# Reading the interface of a minibinder, substitution by substitution

The target was an Lcl C-terminal domain-containing protein from Gammaproteobacteria, and the starting design was an 85-residue minibinder. All structures and binding outcomes here were predicted by a model, with nothing measured in the laboratory.

Target sequence: MKLTNKMLILVIAIFANSVYAAPDQICLQGVPLSAPNSRYIMNNNGTVKDIKTGLTWMRCLVGMHWDATENSCTGEPMVNSWQSALMTVKNINSPLSSHYLRQFAGIKHWRLPNIKELQSLQETSCYIPAVNRIAFPNSVKDAYSVAGTVWSATPSMIADEAYIFGLSDGLIFKQGGNAATYSSLLVAE

Starting design: MKVLYEHTLTAIISTVDKDGKPLDPEALEENVFGVKFIARLQVREALSELGNGFTLSLKAEKVKRLKDDPDKARWVVTLLGVDFD

Predicted complex (target, then binder):
């Protein structure tokens, strides 16, 4: 059953942040978090375990490097077409690969998350990022990465089209697999 | 995939800071994400009995400067609450 369209005109008094301050996660105050720090076992090896789902996630986007001293991610995310992202994961999992993420944290089988798994990471009371920023540091680094978006493994009903997840806004969208390039956040069972 | 709820939010956002200077692209983008956040909250309120039993999908977004006030823009965002199963 579909609900009817609803249009609401809202005038929002949004005060622009000064360019002199690094962007911080913006959260609604006084409401329970859906992805609090207590939901995650924060490992010093660049992974987190989400106790709600039992999944283990890389803390950094593919292309970045975990820095255990700073407890953060360094470098820049690699962006790929959907097919190239899937091939990169295959390469990461290959026992013959020289990929820097091969057997990351002693885990031999990494994958792209499905879209439901990505949606489960949403912190419903926050944006920029719309995920736990301690568990996933630098997922949206500064203004140049505020549109951080990752591929899912979930195809749409249209050939060569897949769902994407916005780390900044917590929203999914459909994108042609060769029409754009996005980052990857990897998950393991 | 089933569409459970469709919601459109129209907001008037500033393209200038408090001193009247044009916002840099980064600050404007932060304001745009703020509008999406409000729309997310409105969909979650409308579907509150489902808890986390739905996914938030962006259907469309459009921004256009106002012709009669160049320091402002109209932002239109349409979100869907969807059930993937």
């Amino acid at each position: 059953m579909k609900l009817t369209n609803k249009m609401l005109i809202l005038v929002i008094a949004i005060f622009a942040n000064s360019v002199y301050a690094a962007p911080d996660q913006i959260c609604l105050q006084g409401v329970p978090l859906s992805a609090p720090n207590s939901r995650y076992i924060m490992n010093n090896n660049g992974t987190v375990k989400d106790i709600k789902t039992g999944l283990t996630w890389m803390r950094c986007l593919v292309g970045m490097h975990w820095d255990a001293t700073e407890n953060s991610c360094t470098g820049e995310p690699m962006v790929n077409s959907w097919q190239s992202a899937l091939m990169t994961v295959k390469n990461i999992n290959s026992p013959l690969s020289s990929h820097y993420l091969r057997q990351f944290a002693g885990i031999k089988h990494w994958r792209l998350p499905n879209i439901k798994e990505l949606q489960s990471l949403q912190e419903t009371s926050c944006y920029i990022p719309a995920v736990n920023r301690i568990a996933f540091p630098n997922s949206v680094k500064d203004a140049y990465s505020v549109a951080g978006t990752v591929w899912s493994a979930t195809p749409s009903m249209i050939a060569d089209e897949a769902y994407i997840f916005g780390l900044s806004d917590g929203l999914i969208f459909k994108q042609g697999g060769n029409a754009a390039t996005y980052s990857s956040l990897l998950v393991a069972e | 995939m089933k569409v459970l709820y469709e919601h459109t939010l129209t907001a008037i956002i500033s393209t200038v800071d408090k001193d009247g200077k044009p916002l840099d692209p980064e600050a404007l983008e932060e304001n745009v994400f703020g509008v999406k956040f409000i729309a997310r909250l409105q969909v979650r309120e409308a579907l509150s009995e489902l808890g986390n039993g739905f996914t938030l999908s962006l259907k469309a977004e459009k921004v256009k400067r106002l012709k009669d006030d160049p320091d402002k823009a109209r932002w239109v965002v349409t979100l869907l609450g969807v059930d993937f199963d």

The binder sat on the target mainly through a helix and a strand. Along its first helix, Phe33, Phe37 and Leu41 covered a patch of target loops around Leu28, Tyr127 and Ile128. Binder Lys36 formed a salt bridge with target Asp169, while binder Arg40 and Arg44 supplied hydrogen bonds. The second strand, through Leu56 and Leu58, paired with the target backbone at Ile172. Near the binder's C terminus, Phe84 rested against target Ile115, Lys116, Tyr163 and Ile172.

## 1. N52D + T55N

The candidate carrying N52D + T55N scored far above the start. In a binder loop, Asn52 had only grazed the target's Lys52, whereas the negatively charged Asp52 formed a salt bridge with it. On the second strand, Asn55 kept threonine's contact with target Ile172 and hydrogen-bonded to Gln119. Neighbouring binder residues Leu56 and Ser57 gained hydrogen bonds too. Either substitution could have driven the gain, and both were carried forward.

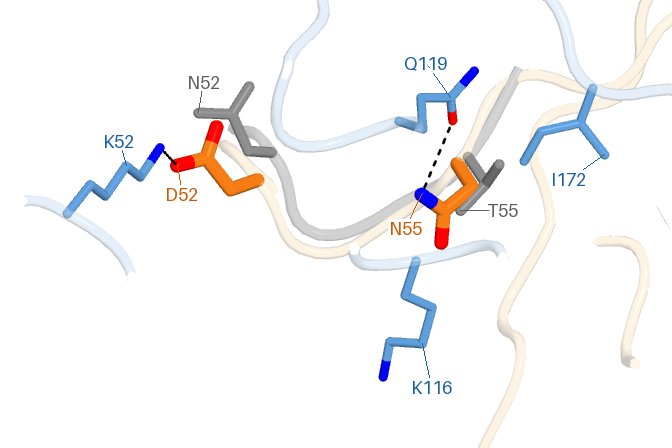
T55N and N52D near target Lys52, Gln119 and Ile172, with old side chains gray, new ones orange and target residues blue. In every panel, a dashed line is a polar contact in that particular model; the text counts only contacts that most of the models share.

## 2. F33I + F37S + L56V

With F33I + F37S + L56V, the modelled interaction got weaker. Binder Phe37 had lain against target Leu28, Ser125, Cys126 and Tyr127, but serine reached only Tyr127, and the binder shifted. Its Ile33 and Val56 added contacts with target Ala143 and Leu171, respectively. Losing the ring at position 37 may have outweighed these additions.

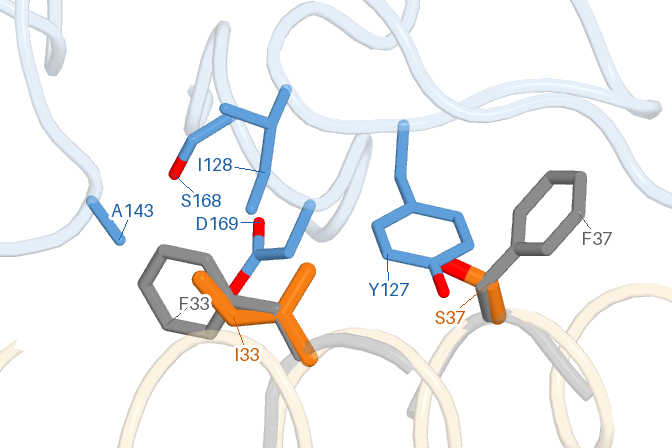
F33I and F37S beside target Tyr127, Ile128 and Ala143, with the old binder laid onto the new pose.

## 3. L58H

L58H scored far below the best design so far. Like leucine, histidine on the second strand touched target Leu171 and Phe173 and kept the backbone pairing with Ile172. However, the binder moved, and its Asn55 lost the hydrogen bond to target Gln119. A polar ring probably suited this hydrophobic surface poorly.

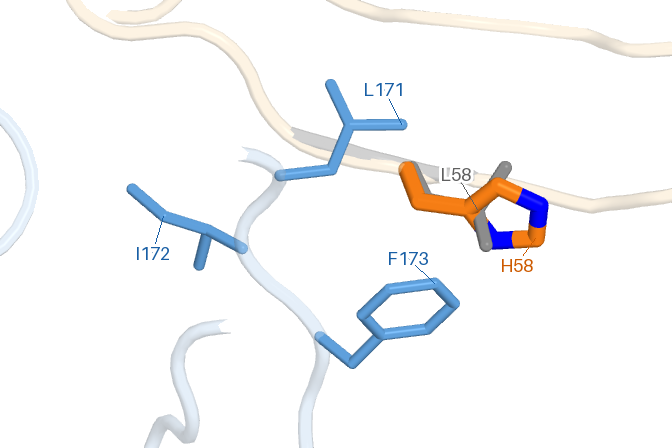
L58H among target Leu171, Ile172 and Phe173, with the old binder superimposed on the new pose.

## 4. E30K + F37Y + L58I

Combining E30K + F37Y + L58I made the modelled interaction much weaker, and the binder could not be placed reliably. Previously, its Glu30 had touched target Ile26 and Ile128, its Phe37 the Tyr127 patch, and its Leu58 target Leu171 and Phe173. A reversed charge, an added hydroxyl and altered branching arrived together, so their effects could not be separated.

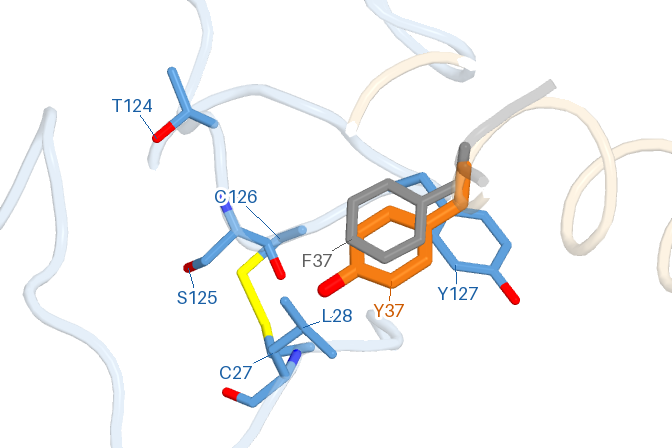
F37Y overlaid on the earlier pose, near target Leu28, Ser125 and Tyr127.

## 5. E30L + L79H

E30L + L79H also scored far below the best design so far. The binder docked differently, with position 30 leaving target Ile26 and Ile128 for Tyr163 and Ile172. On the third strand, Leu79 had touched target Leu171, but histidine found no lasting partner. Removing one hydrophobic side chain while adding another elsewhere may have encouraged the rearrangement.

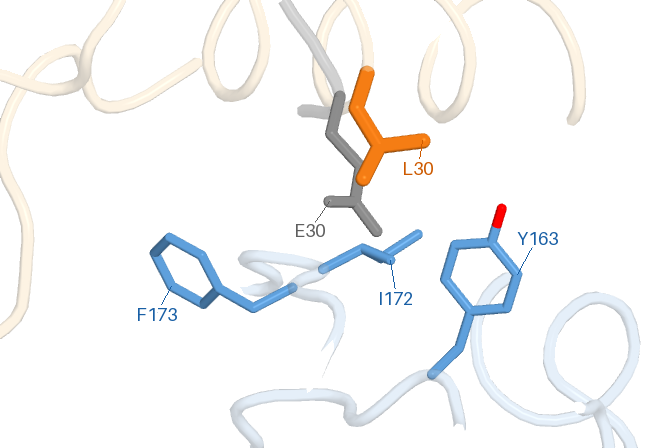
E30L beside target Tyr163, Ile172 and Phe173, with the old binder aligned to the new pose.

## 6. P25F + F37L + L41M

The modelled interaction weakened sharply with P25F + F37L + L41M, all in the first helix. No dependable arrangement of the complex emerged. Binder Pro25 had lacked a consistent contact, while Phe37 and Leu41 had both leaned on target Leu28. Reshaping that pair might have spoiled the fit, although replacing proline could also have altered the start of the helix.

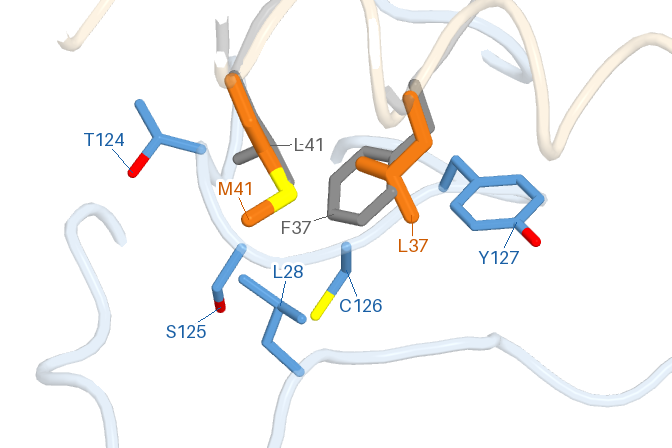
F37L and L41M mapped onto the earlier pose, near target Leu28, Cys126 and Tyr127.

## 7. E26N

E26N scored about level with the best design so far and was not kept. Early in the binder's helix, Glu26 had made no persistent contact, whereas asparagine touched target Tyr144. Binder Leu9 and Asp24 also reached target Leu8 and Tyr20, respectively. Extra contacts alone were thus no guarantee of stronger predicted binding.

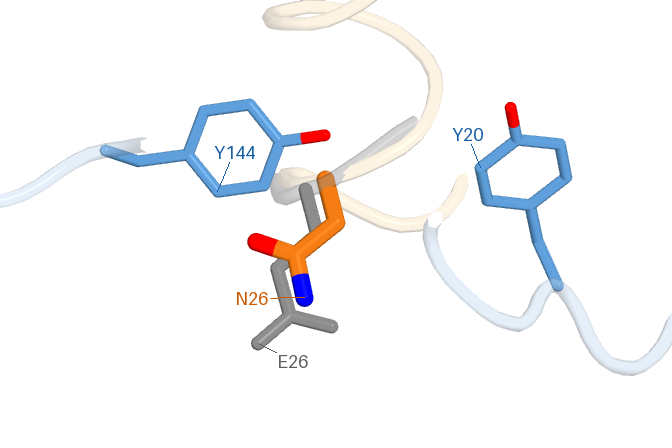
E26N near target Tyr20 and Tyr144, with the old binder fitted onto the new pose.

## 8. R40T + D52E + L56A

R40T + D52E + L56A left the modelled interaction far weaker and the binder's position uncertain. Its Arg40 had hydrogen-bonded to the target backbone at Glu123, Thr124, Cys126 and Asp169, a span threonine was probably too short to cover. The accompanying substitutions could also have disturbed the salt bridge to target Lys52 or the strand pairing at Ile172.

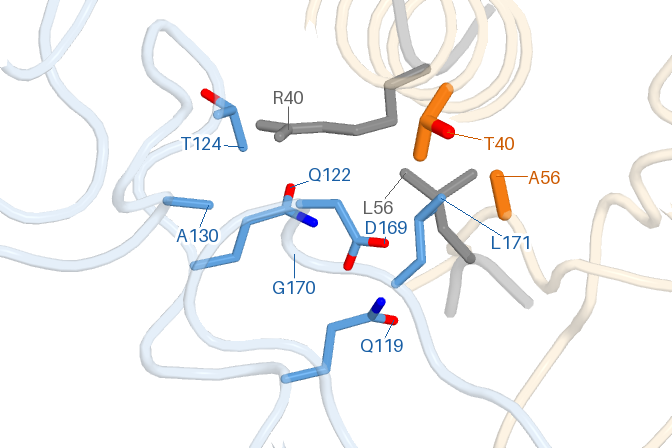
R40T and L56A placed on the earlier pose, near target Gln119, Gln122 and Asp169.

## 9. F33Q + R40V + R44S

The candidate with F33Q + R40V + R44S scored far below the best design so far, and its docking was unresolved. It lacked the ring that had covered target Tyr127 and Ile128, along with the arginines that had bonded to the target backbone and Gln122. Lost nonpolar packing and lost hydrogen bonding may both have contributed.

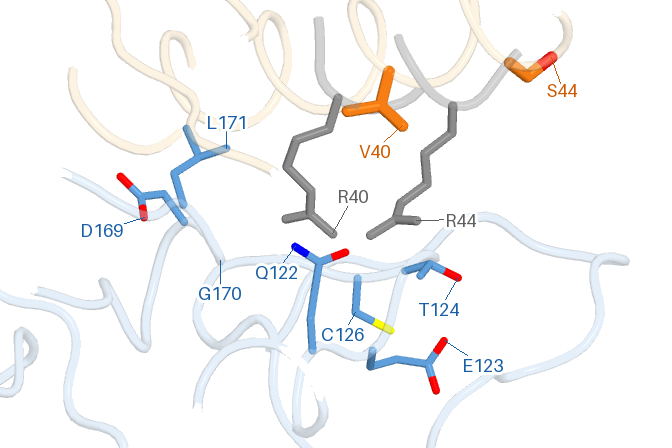
R40V and R44S overlaid on the earlier pose, near target Gln122, Thr124 and Asp169.

## 10. E29Y + F33L

After E29Y + F33L, the modelled interaction was essentially unchanged, and neither substitution was retained. Binder Tyr29 reached target Ala143 and Tyr144, where glutamate had held no stable contact. Binder Leu33 preserved phenylalanine's contacts with target Tyr127, Ile128, Ser168 and Asp169, suggesting that a ring was dispensable there. Meanwhile the binder shifted, and its Glu30 lost touch with target Ile26.

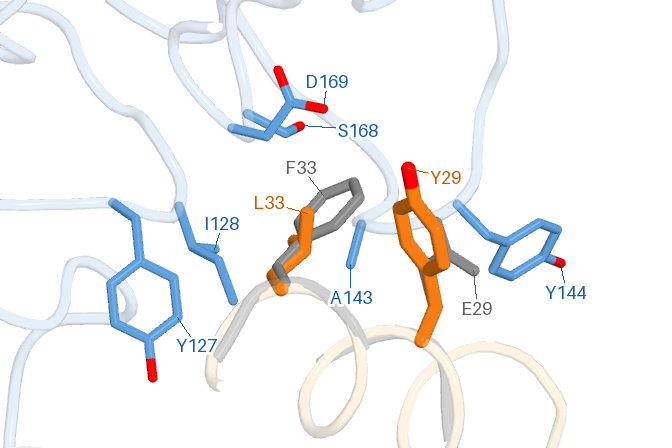
F33L and E29Y near target Tyr127, Ile128 and Tyr144, with the old binder aligned to the new pose.

## 11. F33I

On its own, F33I scored above the best design so far and was carried forward. Isoleucine kept the ring's target partners and also reached Ala143, perhaps because its compact, branched shape fitted better between these loops. This pointed to F37S, L56V or the combination as the source of candidate 2's decline.

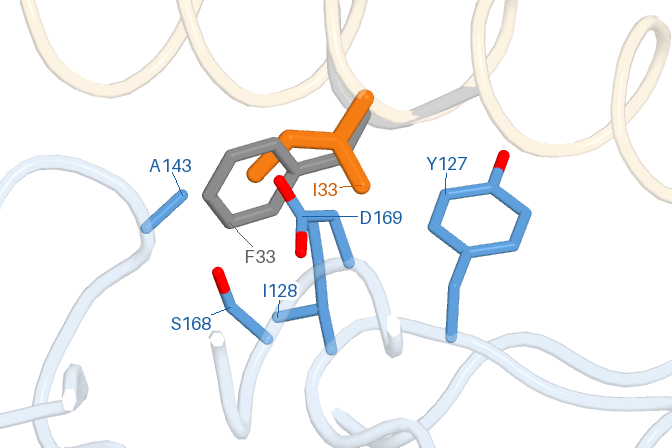
F33I among target Tyr127, Ile128, Ala143 and Asp169, with the old binder laid over the new pose.

## 12. K36N

K36N greatly weakened the modelled interaction, leaving no trustworthy placement of the binder. From the helix, Lys36 had lain along target Leu171 and formed a salt bridge with Asp169. Asparagine is shorter and neutral, so this lone substitution suggested that lysine's reach, charge or both were important.

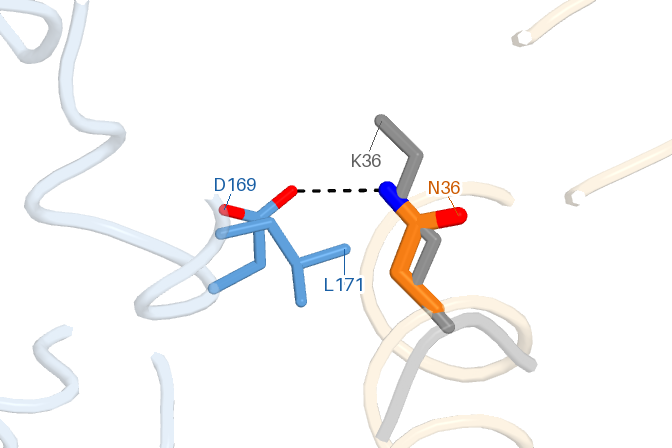
K36N beside target Asp169 and Leu171.

## 13. E26N + S57V + W75V

With E26N + S57V + W75V, the modelled interaction got stronger, and all three were kept. In the best design so far, Glu26 had sat near the similarly charged target Asp142. Asparagine removed that likely repulsion, touched target Tyr20 and hydrogen-bonded to the backbone of Ala143 and Tyr144.

Binder Val57, a good strand former, gave up serine's hydrogen bond but stayed against target Ile172. Position 75, on the third strand, had no regular target contact before or after. E26N had made little difference in candidate 7, so the gain could reflect its changed surroundings or its companions.

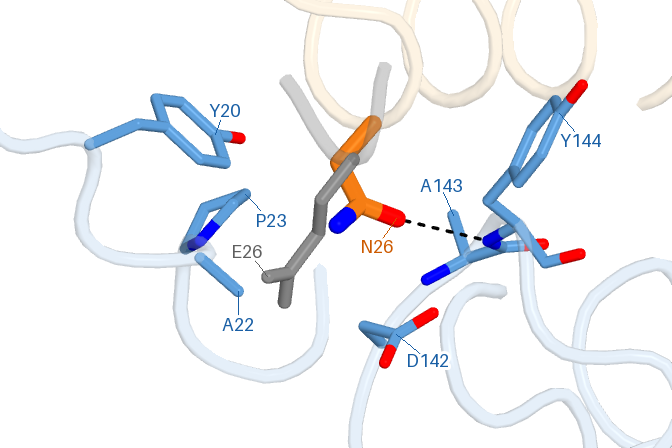
E26N with target Tyr20, Asp142, Ala143 and Tyr144.

## 14. F37Y + R40F

F37Y + R40F scored far below the best design so far. Binder Tyr37 kept most of phenylalanine's contacts and bonded to the backbone of target Thr124. Binder Phe40, however, merely touched that threonine, and its ring could not replace arginine's hydrogen bonds. The binder shifted, and its Arg44 lost hold of target Gln122 and Thr124. The broken polar network seemed the likelier cause, though neither substitution was tested alone.

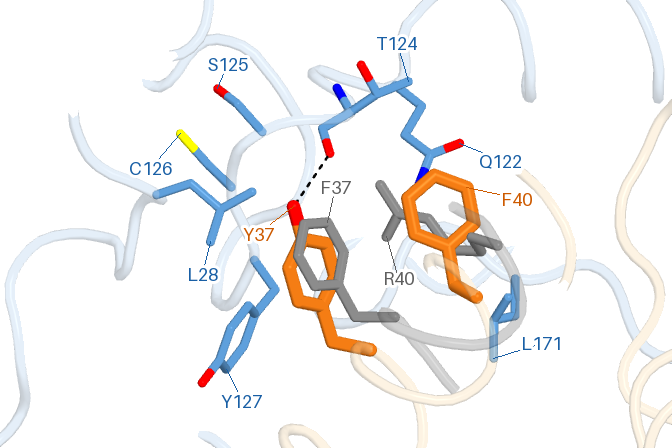
F37Y and R40F with target Leu28, Gln122, Thr124 and Tyr127.

## 15. E30V + I33N + F84E

A much weaker modelled interaction followed E30V + I33N + F84E, with no clear binding position. Binder Glu30 had touched target Tyr20 and Ile128, binder Ile33 the Tyr127 patch, and binder Phe84 the surface around target Ile115 and Tyr163. Making positions 33 and 84 polar plausibly cost hydrophobic packing at separate sites.

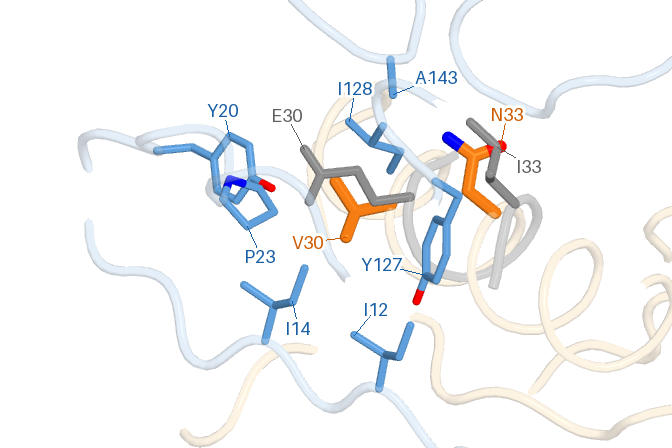
I33N and E30V mapped onto the earlier pose, near target Tyr20, Tyr127 and Ile128.

## 16. A27S + R40E + L56I

The A27S + R40E + L56I candidate scored far below the best design so far. Binder Glu40 hydrogen-bonded to target Gln122 but lost arginine's backbone bonds, presumably because a carboxylate cannot donate hydrogen bonds to carbonyls. Binder Ile56 kept the strand pairing but lost target Gln119 and Leu171. As the binder moved, its positions 24, 26 and 27 also left target Tyr20.

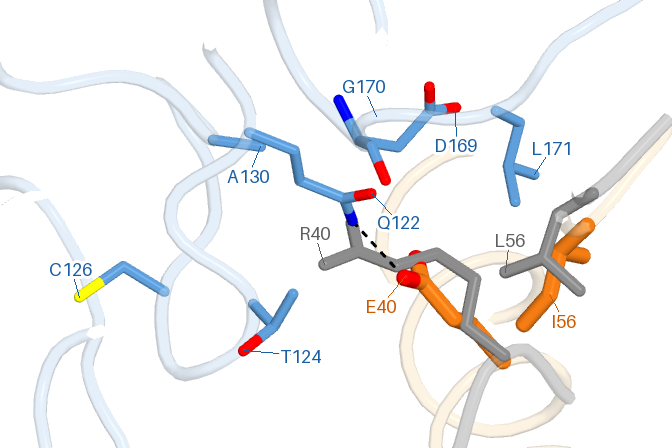
R40E and L56I with target Gln122, Cys126, Asp169 and Leu171.

## 17. E30L

E30L left the modelled interaction about as strong as before and was not adopted. On the helix, leucine stayed against target Ile128 and exchanged Tyr20 for Pro23 and Ala143. Binder Asn26 and Asn31 gained contacts, while Asp24 separated from target Tyr20. These changes may have cancelled out.

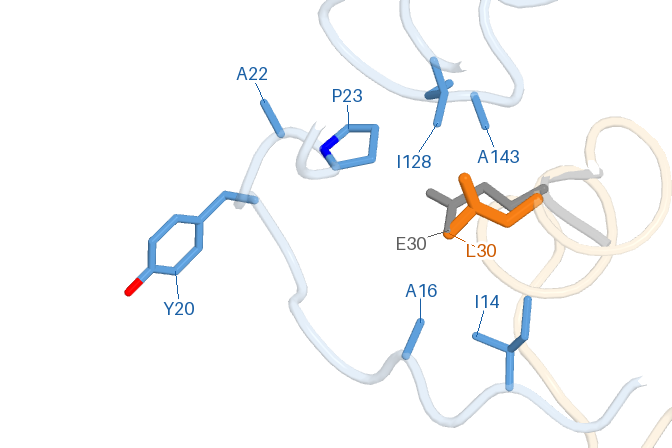
E30L with target Tyr20, Pro23, Ile128 and Ala143.

## The final design

Candidate 13 was the best overall and scored far above the start. It carried E26N + F33I + N52D + T55N + S57V + W75V, and its interface was predicted with confidence.

Final sequence: MKVLYEHTLTAIISTVDKDGKPLDPNALEENVIGVKFIARLQVREALSELGDGFNLVLKAEKVKRLKDDPDKARVVVTLLGVDFD

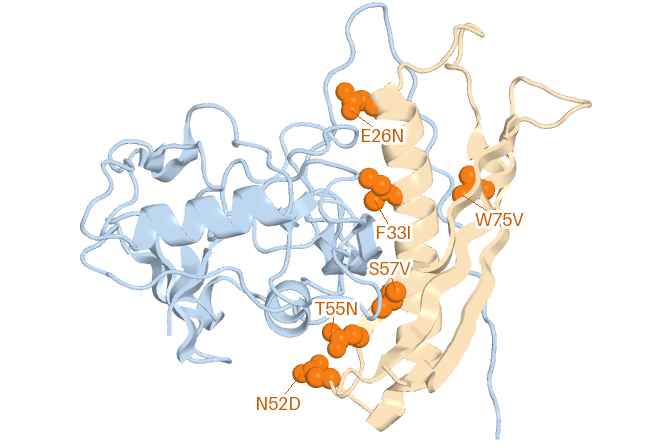
The whole final complex, with the target pale blue, the binder pale orange and side chains that differ from the start as orange spheres.

## What this target wants from a binder

On the binder's helix, the predictions favored long, positive side chains: Lys36 against target Asp169, and Arg40 bonding to the target's loop backbone, with Arg44 alongside. They also favored isoleucine at position 33 and keeping Phe37 over target Leu28 and Tyr127. Single substitutions supported positions 33 and 36, whereas 37, 40 and 44 changed only in combinations.

Along the target's Leu171 to Phe173 strand, the predictions favored backbone pairing backed by binder Leu56, Leu58, Leu79 and Phe84. Around this core, the higher-scoring designs placed Asp52 opposite target Lys52, Asn55 opposite target Gln119 and neutral Asn26 near target Asp142. Binder positions 29 and 30 tolerated tyrosine and leucine, respectively, without evident benefit.

The predictions argued most directly against a short, neutral side chain at position 36 and a polar ring at 58. Replacing Phe37 or Arg40 also looked risky, since every candidate that did so had a weaker modelled interaction.